# Substitutions in a minibinder against an Amphi-Trp domain protein

A tyrosine in a loop of the target, an Amphi-Trp domain-containing protein from Thermodesulfobacteriaceae, offers a binder both its aromatic ring and its backbone. The starting design, an 87-residue minibinder, meets it with a loop and lays its first helix against a helix of the target.

Target sequence: MGEMKKEIKLYFDRDSLSALLNQISMDMKSGYMSIGDLKIEAPSDVEVEIEYKEKEEADGKIKCIMEWELKWYKK

Starting binder: MEILEEKPDRFVFREGGVLKVFIIVAGRLHYIEVGENVVTATTEDGKVYEMPVYSEEKLSDGEKTWLARNAAYFAINAAAAEEAAAQ

The predicted pose of the binder on its target:
């Protein structure tokens, strides 16, 4: 019931994605992260899970998915 | 012109239906226009960098402002790459 979710779906080229990652890295060093209009306090300690998958779709195309999950408890 | 946000490091406004941002990133002023399929960043020396980006869903003004900040980092990276290639 009390779940809060912010989601943004964007199509980037490699350079745009690289710039986004740079922004996230710099914000993290300043103590926060932001996703659109949501600003959250950055964790001091975080569990990181990284997963890569390939899925064959009905038309034969291979969809590649990379997931980076960051997990921590709010203080 | 409709002013949306006014802070020491950024000024966000709408003009002609286009969201526009003056923003300081890494000590440098950037002028950003948030288009439908591209966000453009003009650096202090007048160079224009185009960050391609697309969203199937309509973005809020806050989300567009967030993309404008990303485009400033995009321009910084692009300018640095140009300088490195010139050496």
């Amino acid at each position: 019931m009390g779940e809060m979710k912010k989601e943004i779906k964007l199509y980037f080229d490699r350079d745009s994605l690289s710039a986004l990652l740079n922004q996230i890295s710099m914000d993290m060093k300043s103590g926060y992260m932001s996703i659109g209009d949501l600003k959250i306090e950055a964790p001091s300690d975080v569990e990181v899970e990284i997963e890569y998958k390939e899925k064959e779709e009905a038309d034969g195309k291979i969809k590649c998915i990379m997931e980076w999950e960051l997990k921590w408890y709010k203080k | 012109m409709e002013i949306l946000e006014e802070k020491p490091d950024r000024f966000v406004f709408r003009e002609g239906g286009v969201l526009k941002v003056f923003i300081i990133v890494a000590g440098r002023l950037h002028y950003i226009e948030v288009g439908e399929n591209v966000v453009t960043a003009t650096t202090e020396d007048g160079k224009v960098y185009e960050m391609p980006v697309y969203s199937e869903e309509k973005l809020s003004d806050g989300e567009k402002t967030w993309l404008a900040r990303n485009a400033a980092y995009f321009a910084i990276n692009a300018a640095a790459a140009e300088e490195a290639a010139a050496q």

All structures and binding effects here are computed, not measured, so they may be mistaken. Each mutant is made from and compared with the working design, the best so far. Substitutions are always in the binder, and target residues are marked as such.

## W66Q/N70H

Q: In the binder's helix, W66 lies against target I8, L10, L20, S34, I35 and G36, while N70 touches target L20 and Q23. Is predicted binding stronger or weaker with W66Q/N70H?

A: Weaker. Q66 keeps only target G36, and H70 loses the backbone hydrogen bond to target Q23. Removing the large indole from a hydrophobic patch probably hurts, though neither substitution is tested alone.

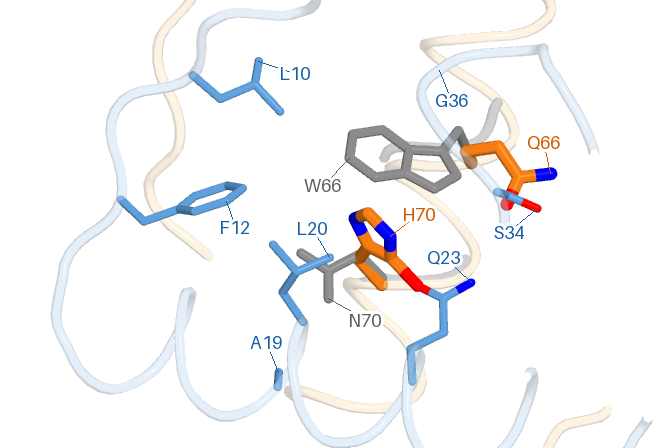
W66Q/N70H near target L10, L20, Q23 and G36, with old side chains gray, new ones orange and target residues blue. Here and below, any dashes link polar atoms that lie close in one sampled model; a bond that most other predictions lack is treated as absent in the text.

## R69H

Q: The helix residue R69 rests on target Q23, forms a salt bridge with target D27 and hydrogen-bonds to target Y32. Does R69H strengthen or weaken the modelled complex?

A: It weakens it. H69 retains only target Q23. Histidine, shorter and mostly uncharged, seems unable to replace arginine's polar contacts.

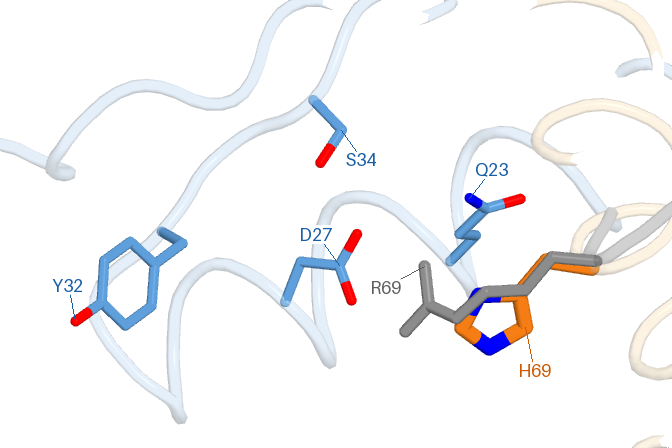
R69H with target Q23, D27 and Y32.

## F74A

Q: Farther along the helix, F74 covers target D15, S16 and A19. Suppose F74A were present. Would we expect a poorer binder?

A: Yes, a poorer one. A74 only grazes target A19, and binder N77 loses its hydrogen bond to target N22. A methyl group is apparently too small to cover this surface.

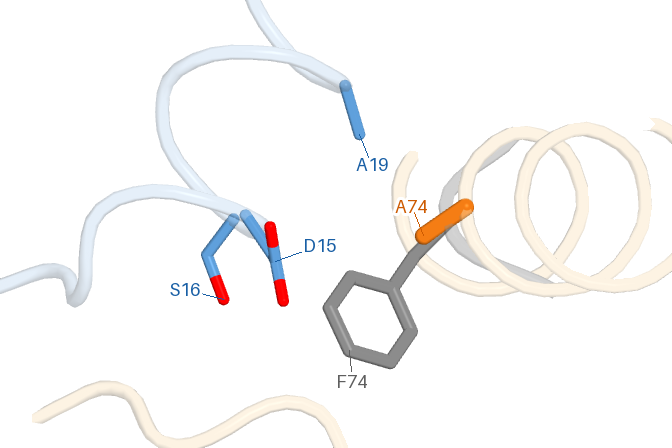
F74A beside target D15, S16 and A19.

## R69F

Q: R69F puts an aromatic ring in place of the arginine that reaches target Q23, D27 and Y32. Which word fits its predicted binding, stronger or weaker?

A: Weaker. No reliable bound structure emerges, so the contacts are unknown, but phenylalanine cannot form a salt bridge.

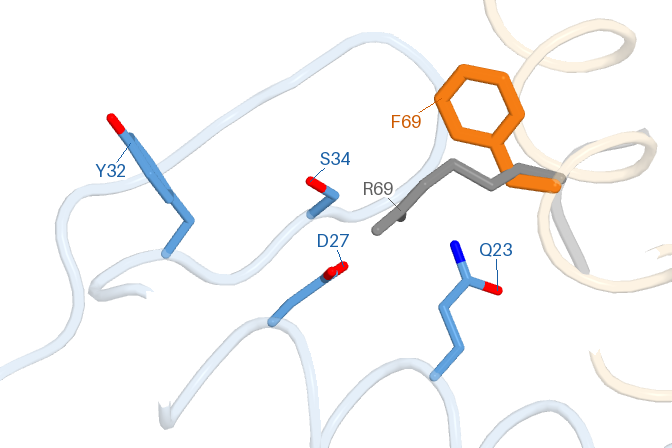
R69F and target Q23, D27 and Y32.

## F74W

Q: F74W enlarges the ring lying on target D15, S16 and A19. Does it strengthen or weaken the computed complex?

A: It weakens it greatly. The binder cannot be placed with confidence, so it is only a guess that the indole is too bulky.

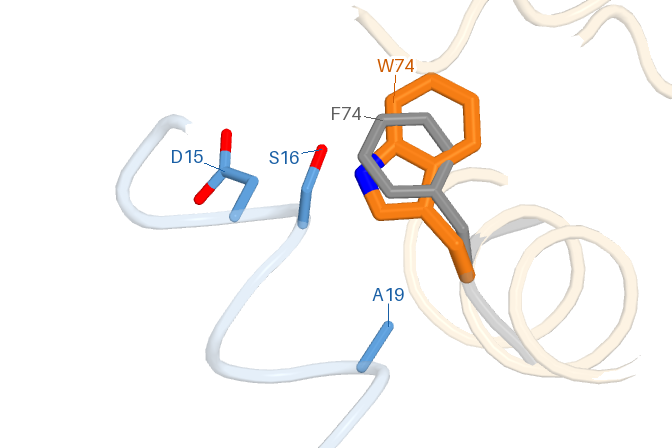
F74W with target D15, S16 and A19.

## F74P

Q: Suppose F74P replaced that same ring over target D15, S16 and A19. Would the prediction be a poorer binder?

A: Yes, a much poorer one. There are no trustworthy contacts to inspect. Proline removes the aromatic surface and, lacking a backbone NH, may also distort the helix.

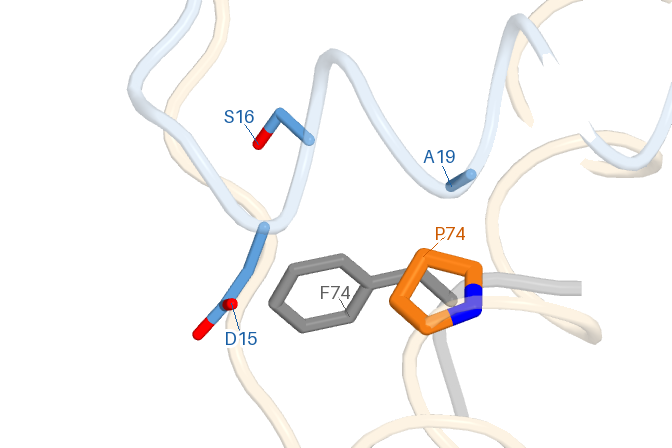
F74P alongside target D15, S16 and A19.

## E56W

Q: In the binder's loop, E56 forms a salt bridge with target K9 and leans on target Y11, hydrogen-bonding to it. Is modelled binding stronger or weaker with E56W?

A: Weaker. W56 merely brushes target K9. A bulky, uncharged ring probably finds little here to repay the lost polar contacts.

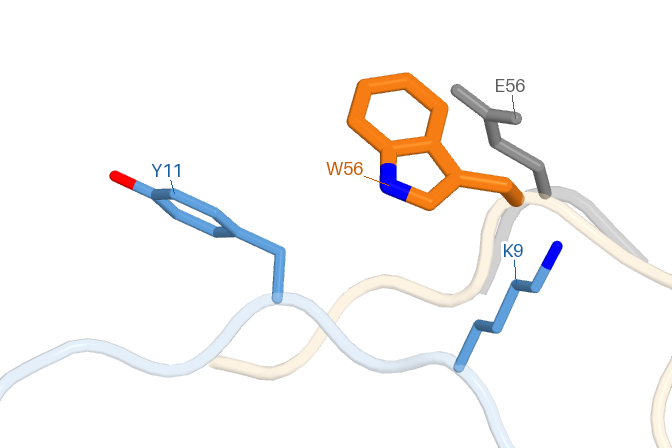
E56W near target K9 and Y11.

## P52Q/W66S

Q: The strand residue P52 touches target D13 and S16, while W66 spans the patch around target L10 and I35 and hydrogen-bonds to the backbone of target S34. Does P52Q/W66S strengthen or weaken the predicted complex?

A: It weakens it. Q52 keeps just its backbone hydrogen bond to target S16, and S66 reaches only target G36. Losing tryptophan is again a likely cause, though P52Q may contribute.

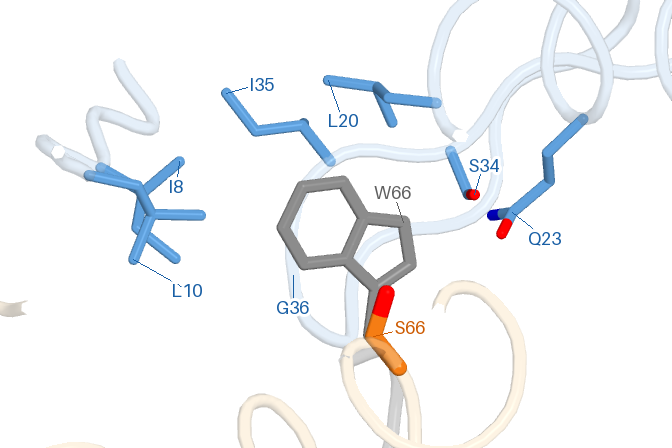
W66S among target I8, L10, L20, I35 and G36.

## E63D

Q: Early in the helix, E63 contacts target I8 and G36 and forms a salt bridge with target K6. Suppose E63D shortened it. Would we expect a poorer binder?

A: No, a better one, and E63D joins the working design. D63 keeps those partners and adds a hydrogen bond to the backbone of target D37, a residue that binder S60 now bonds to as well. These gains appear to outweigh bringing the two aspartates close together.

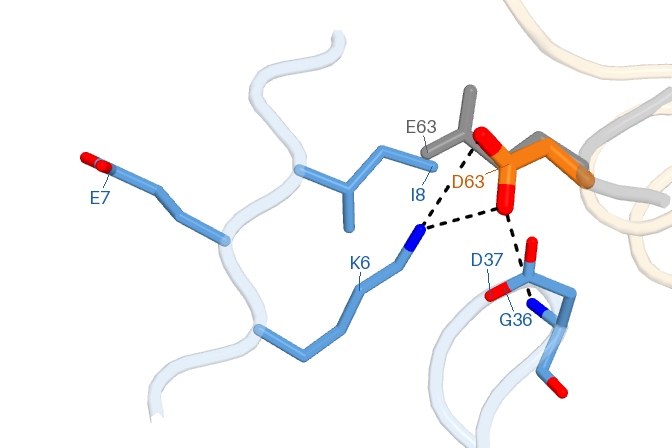
E63D with target K6, I8, G36 and D37.

## D63K/F74Y

Q: D63K/F74Y reverses the charge paired with target K6 and adds a hydroxyl to the ring on target D15, S16 and A19. Is computed binding stronger or weaker?

A: Far weaker. K63 hydrogen-bonds to the backbone of target E7, but the salt bridge and the bonds to target D37 disappear. Y74 keeps the ring's contacts, so suspicion falls on the charge reversal.

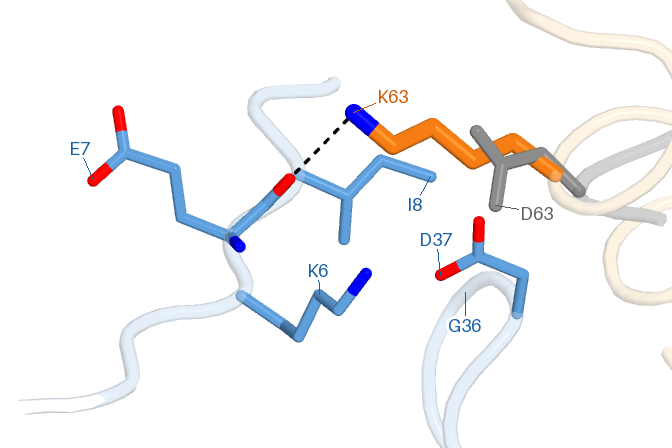
D63K near target K6, E7 and D37.

## V53F/G62L

Q: The loop residue V53 nestles against target L10 and F12, and G62 in the helix skims target G36 and D37. Does V53F/G62L strengthen or weaken the modelled complex?

A: It weakens it. F53 loses target L10. L62 presses on target D37, whose hydrogen bonds to binder S60 and D63 vanish. Added bulk at either position could be disturbing the fit.

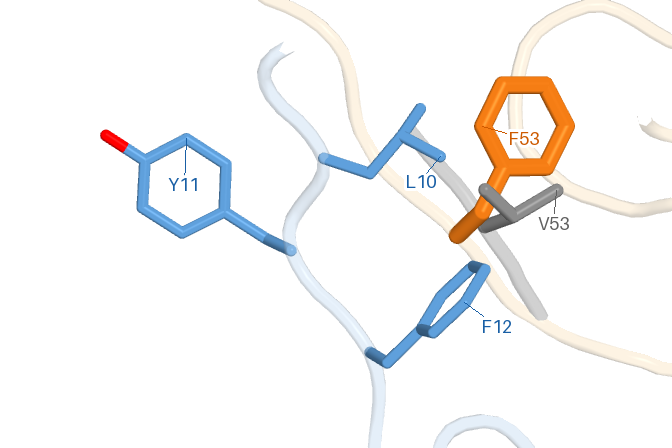
V53F beside target L10, Y11 and F12.

## A26L/Y73F

Q: Binder A26, in a loop, has no lasting contact with the target, while Y73 in the helix lies on target Q23 and M26. Would A26L/Y73F be predicted to make a poorer binder?

A: No, a better one, and both substitutions are carried forward. Binder L26 reaches target M26, and F73 adds target N22 to the old contacts. More nonpolar surroundings plausibly suit the methionine, though the credit cannot be divided.

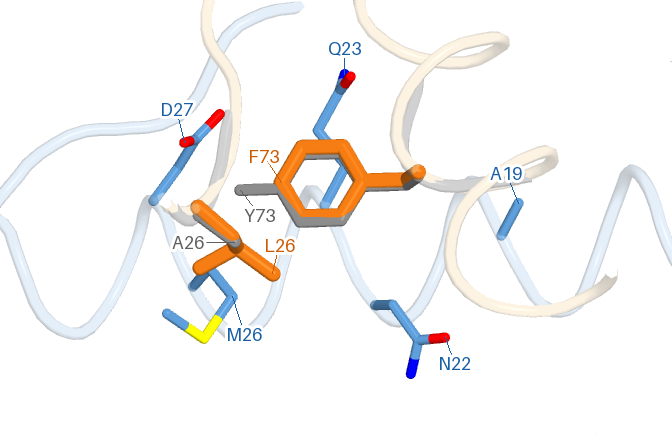
A26L/Y73F with target N22, Q23 and M26.

## E56S/F74Y

Q: E56 now touches and hydrogen-bonds to target Y11, and F74 still covers target D15, S16 and A19. Pick the word for predicted binding with E56S/F74Y: stronger or weaker?

A: Neither; it is about equal, and the working design stays. S56 scarcely reaches target K9 and Y11, while Y74 preserves the ring's contacts. Either the glutamate is dispensable here or tyrosine offsets its loss.

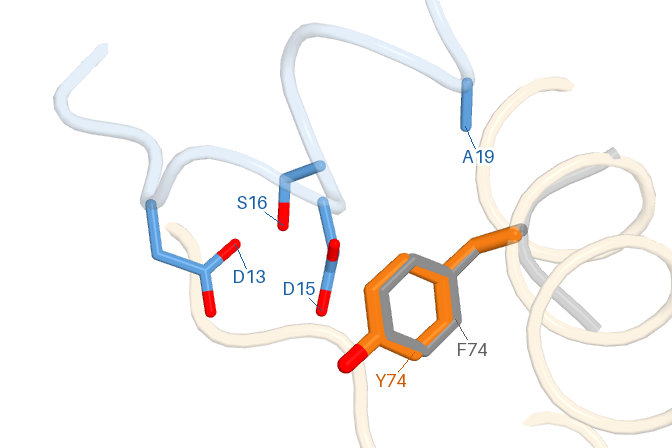
F74Y near target D13, D15, S16 and A19.

## S55Y/F73S

Q: The loop residue S55 hydrogen-bonds to the backbone of target K9, and F73 rests on target N22, Q23 and M26. Does S55Y/F73S strengthen or weaken the computed complex?

A: It weakens it. Y55 trades the hydrogen bond for contact with target L10, S73 offers only a hydrogen bond to target Q23, and binder E56 loses its bond to target Y11. Both the loop and the helix may suffer.

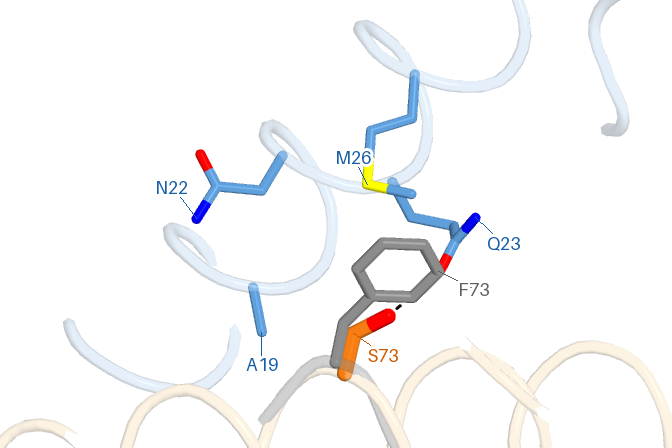
F73S with target N22, Q23 and M26.

## S60K

Q: Suppose S60K replaced the loop serine that hydrogen-bonds to target D37. Would the modelled binder be poorer?

A: No, about as good as before, and the serine stays. K60 gives up the bond and sits near the like charge of target K6. The contacts do not explain why this costs so little.

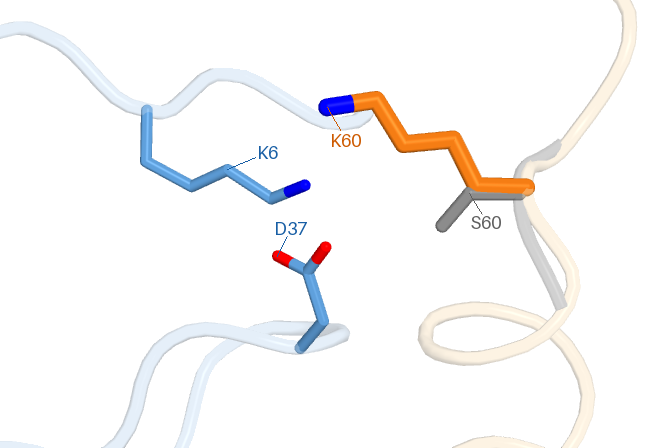
S60K beside target K6 and D37.

## R69N/N77L

Q: R69 contacts target Q23 and pairs with target D27, while N77, later in the helix, hydrogen-bonds to target N22. Is expected binding stronger or weaker with R69N/N77L?

A: Much weaker. N69 hydrogen-bonds to target Q23 but loses the salt bridge, and L77 touches target A19 and N22 with no hydrogen bond. This fits a need for arginine, although N77L may share the blame.

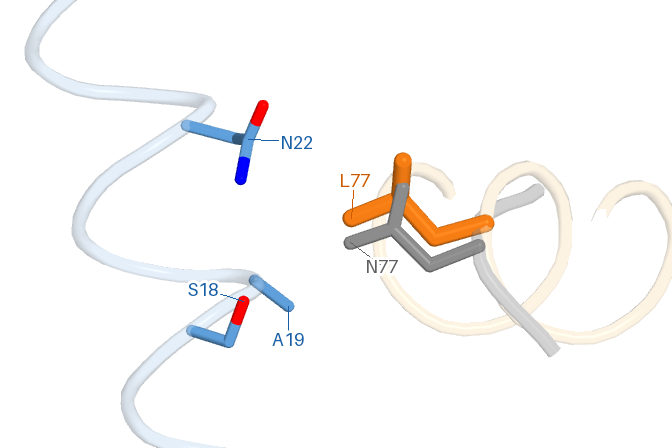
N77L near target S18, A19 and N22.

## V53F/N70Y

Q: V53 sits against target L10 and F12, and N70 touches target L20 while hydrogen-bonding to target A19 and Q23. Does V53F/N70Y strengthen or weaken the predicted complex?

A: It weakens it severely. The bound arrangement is too uncertain to interpret, though large rings might crowd these positions.

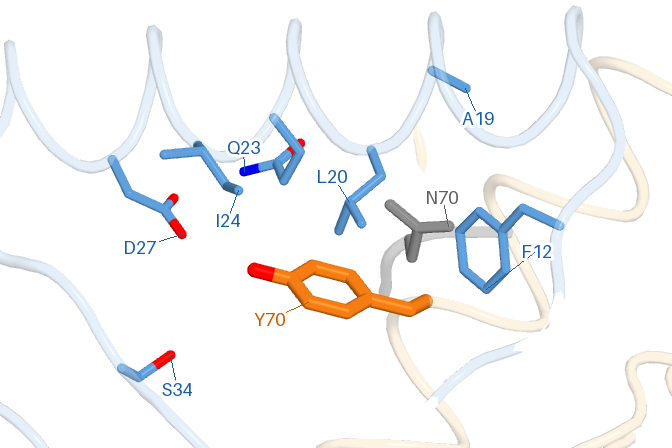
N70Y among target F12, A19, L20 and Q23.

## N70T/F74Y

Q: Suppose N70T/F74Y replaced the asparagine facing target A19, L20 and Q23 and the ring over target D15, S16 and A19. Would we expect a poorer binder?

A: No, a better one, and both enter the working design. T70 exchanges a hydrogen bond to the backbone of target A19 for packing against that residue, keeps target L20 and gains a further bond to target Q23. Y74 retains the ring's partners. Compact threonine, with its methyl and hydroxyl, may suit this partly polar spot, but its effect is not isolated.

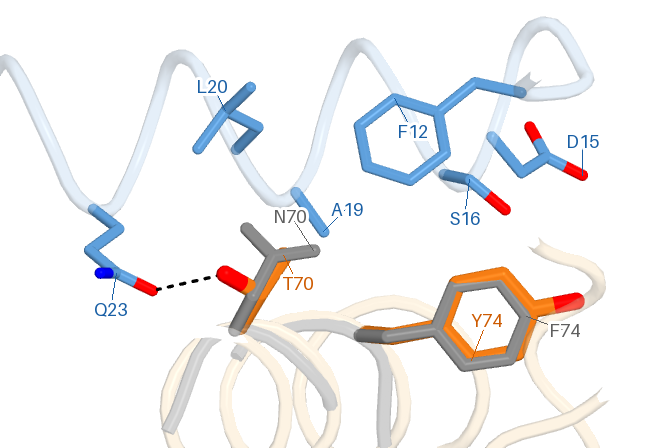
N70T/F74Y with target D15, S16, A19, L20 and Q23.

## V53M

Q: V53M lengthens the side chain lying against target L10 and F12. Is computed binding stronger or weaker?

A: Neither; it is about equal, so valine remains. M53 touches the same residues, while binder D63 loses contact with target G36. Flexible methionine can probably adapt where a rigid ring may not.

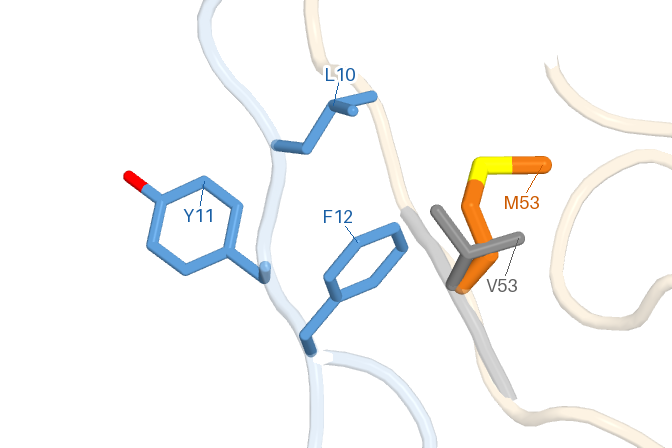
V53M beside target L10, Y11 and F12.

## A26L/E63D/N70T/Y73F/F74Y

The best design overall carries these five substitutions. It is predicted to bind far better than the start, and its interface is modelled with confidence.

Final binder: MEILEEKPDRFVFREGGVLKVFIIVLGRLHYIEVGENVVTATTEDGKVYEMPVYSEEKLSDGDKTWLARTAAFYAINAAAAEEAAAQ

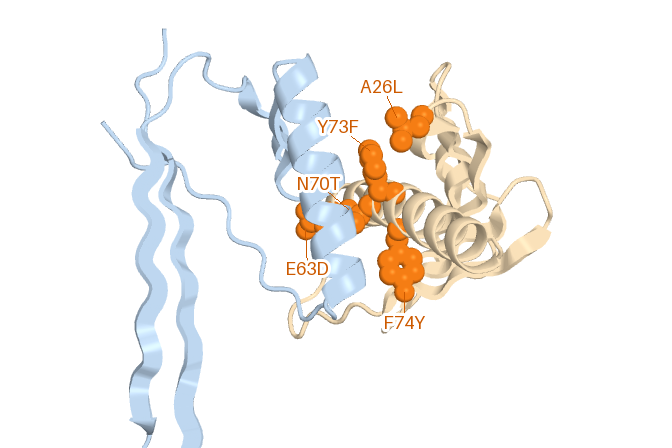
The whole final complex, with the target pale blue, the binder pale orange and side chains that differ from the start as orange spheres.

## What this target wants

The predictions favor a helix with a large aromatic, W66, on the hydrophobic patch of target I8, L10, L20 and I35. Complementary charges flank it: the short, acidic D63 for target K6 and the long, basic R69 for target D27.

Along the target's helix, they favor a compact residue such as threonine at binder position 70 and phenylalanine or tyrosine at 74. Nonpolar binder residues F73 and L26 together suit target M26. In the binder's loop, Y54 pairs backbone to backbone with target Y11, and valine or methionine at 53 fits target L10 and F12. Binder position 60 tolerates lysine.

The predictions argue against replacing binder R69, against tryptophan at 56, and against alanine, proline or tryptophan at 74. With less certainty, since these substitutions come in pairs, they also discourage shrinking W66 or F73, a positive charge at 63, and aromatic rings at 53 or 70.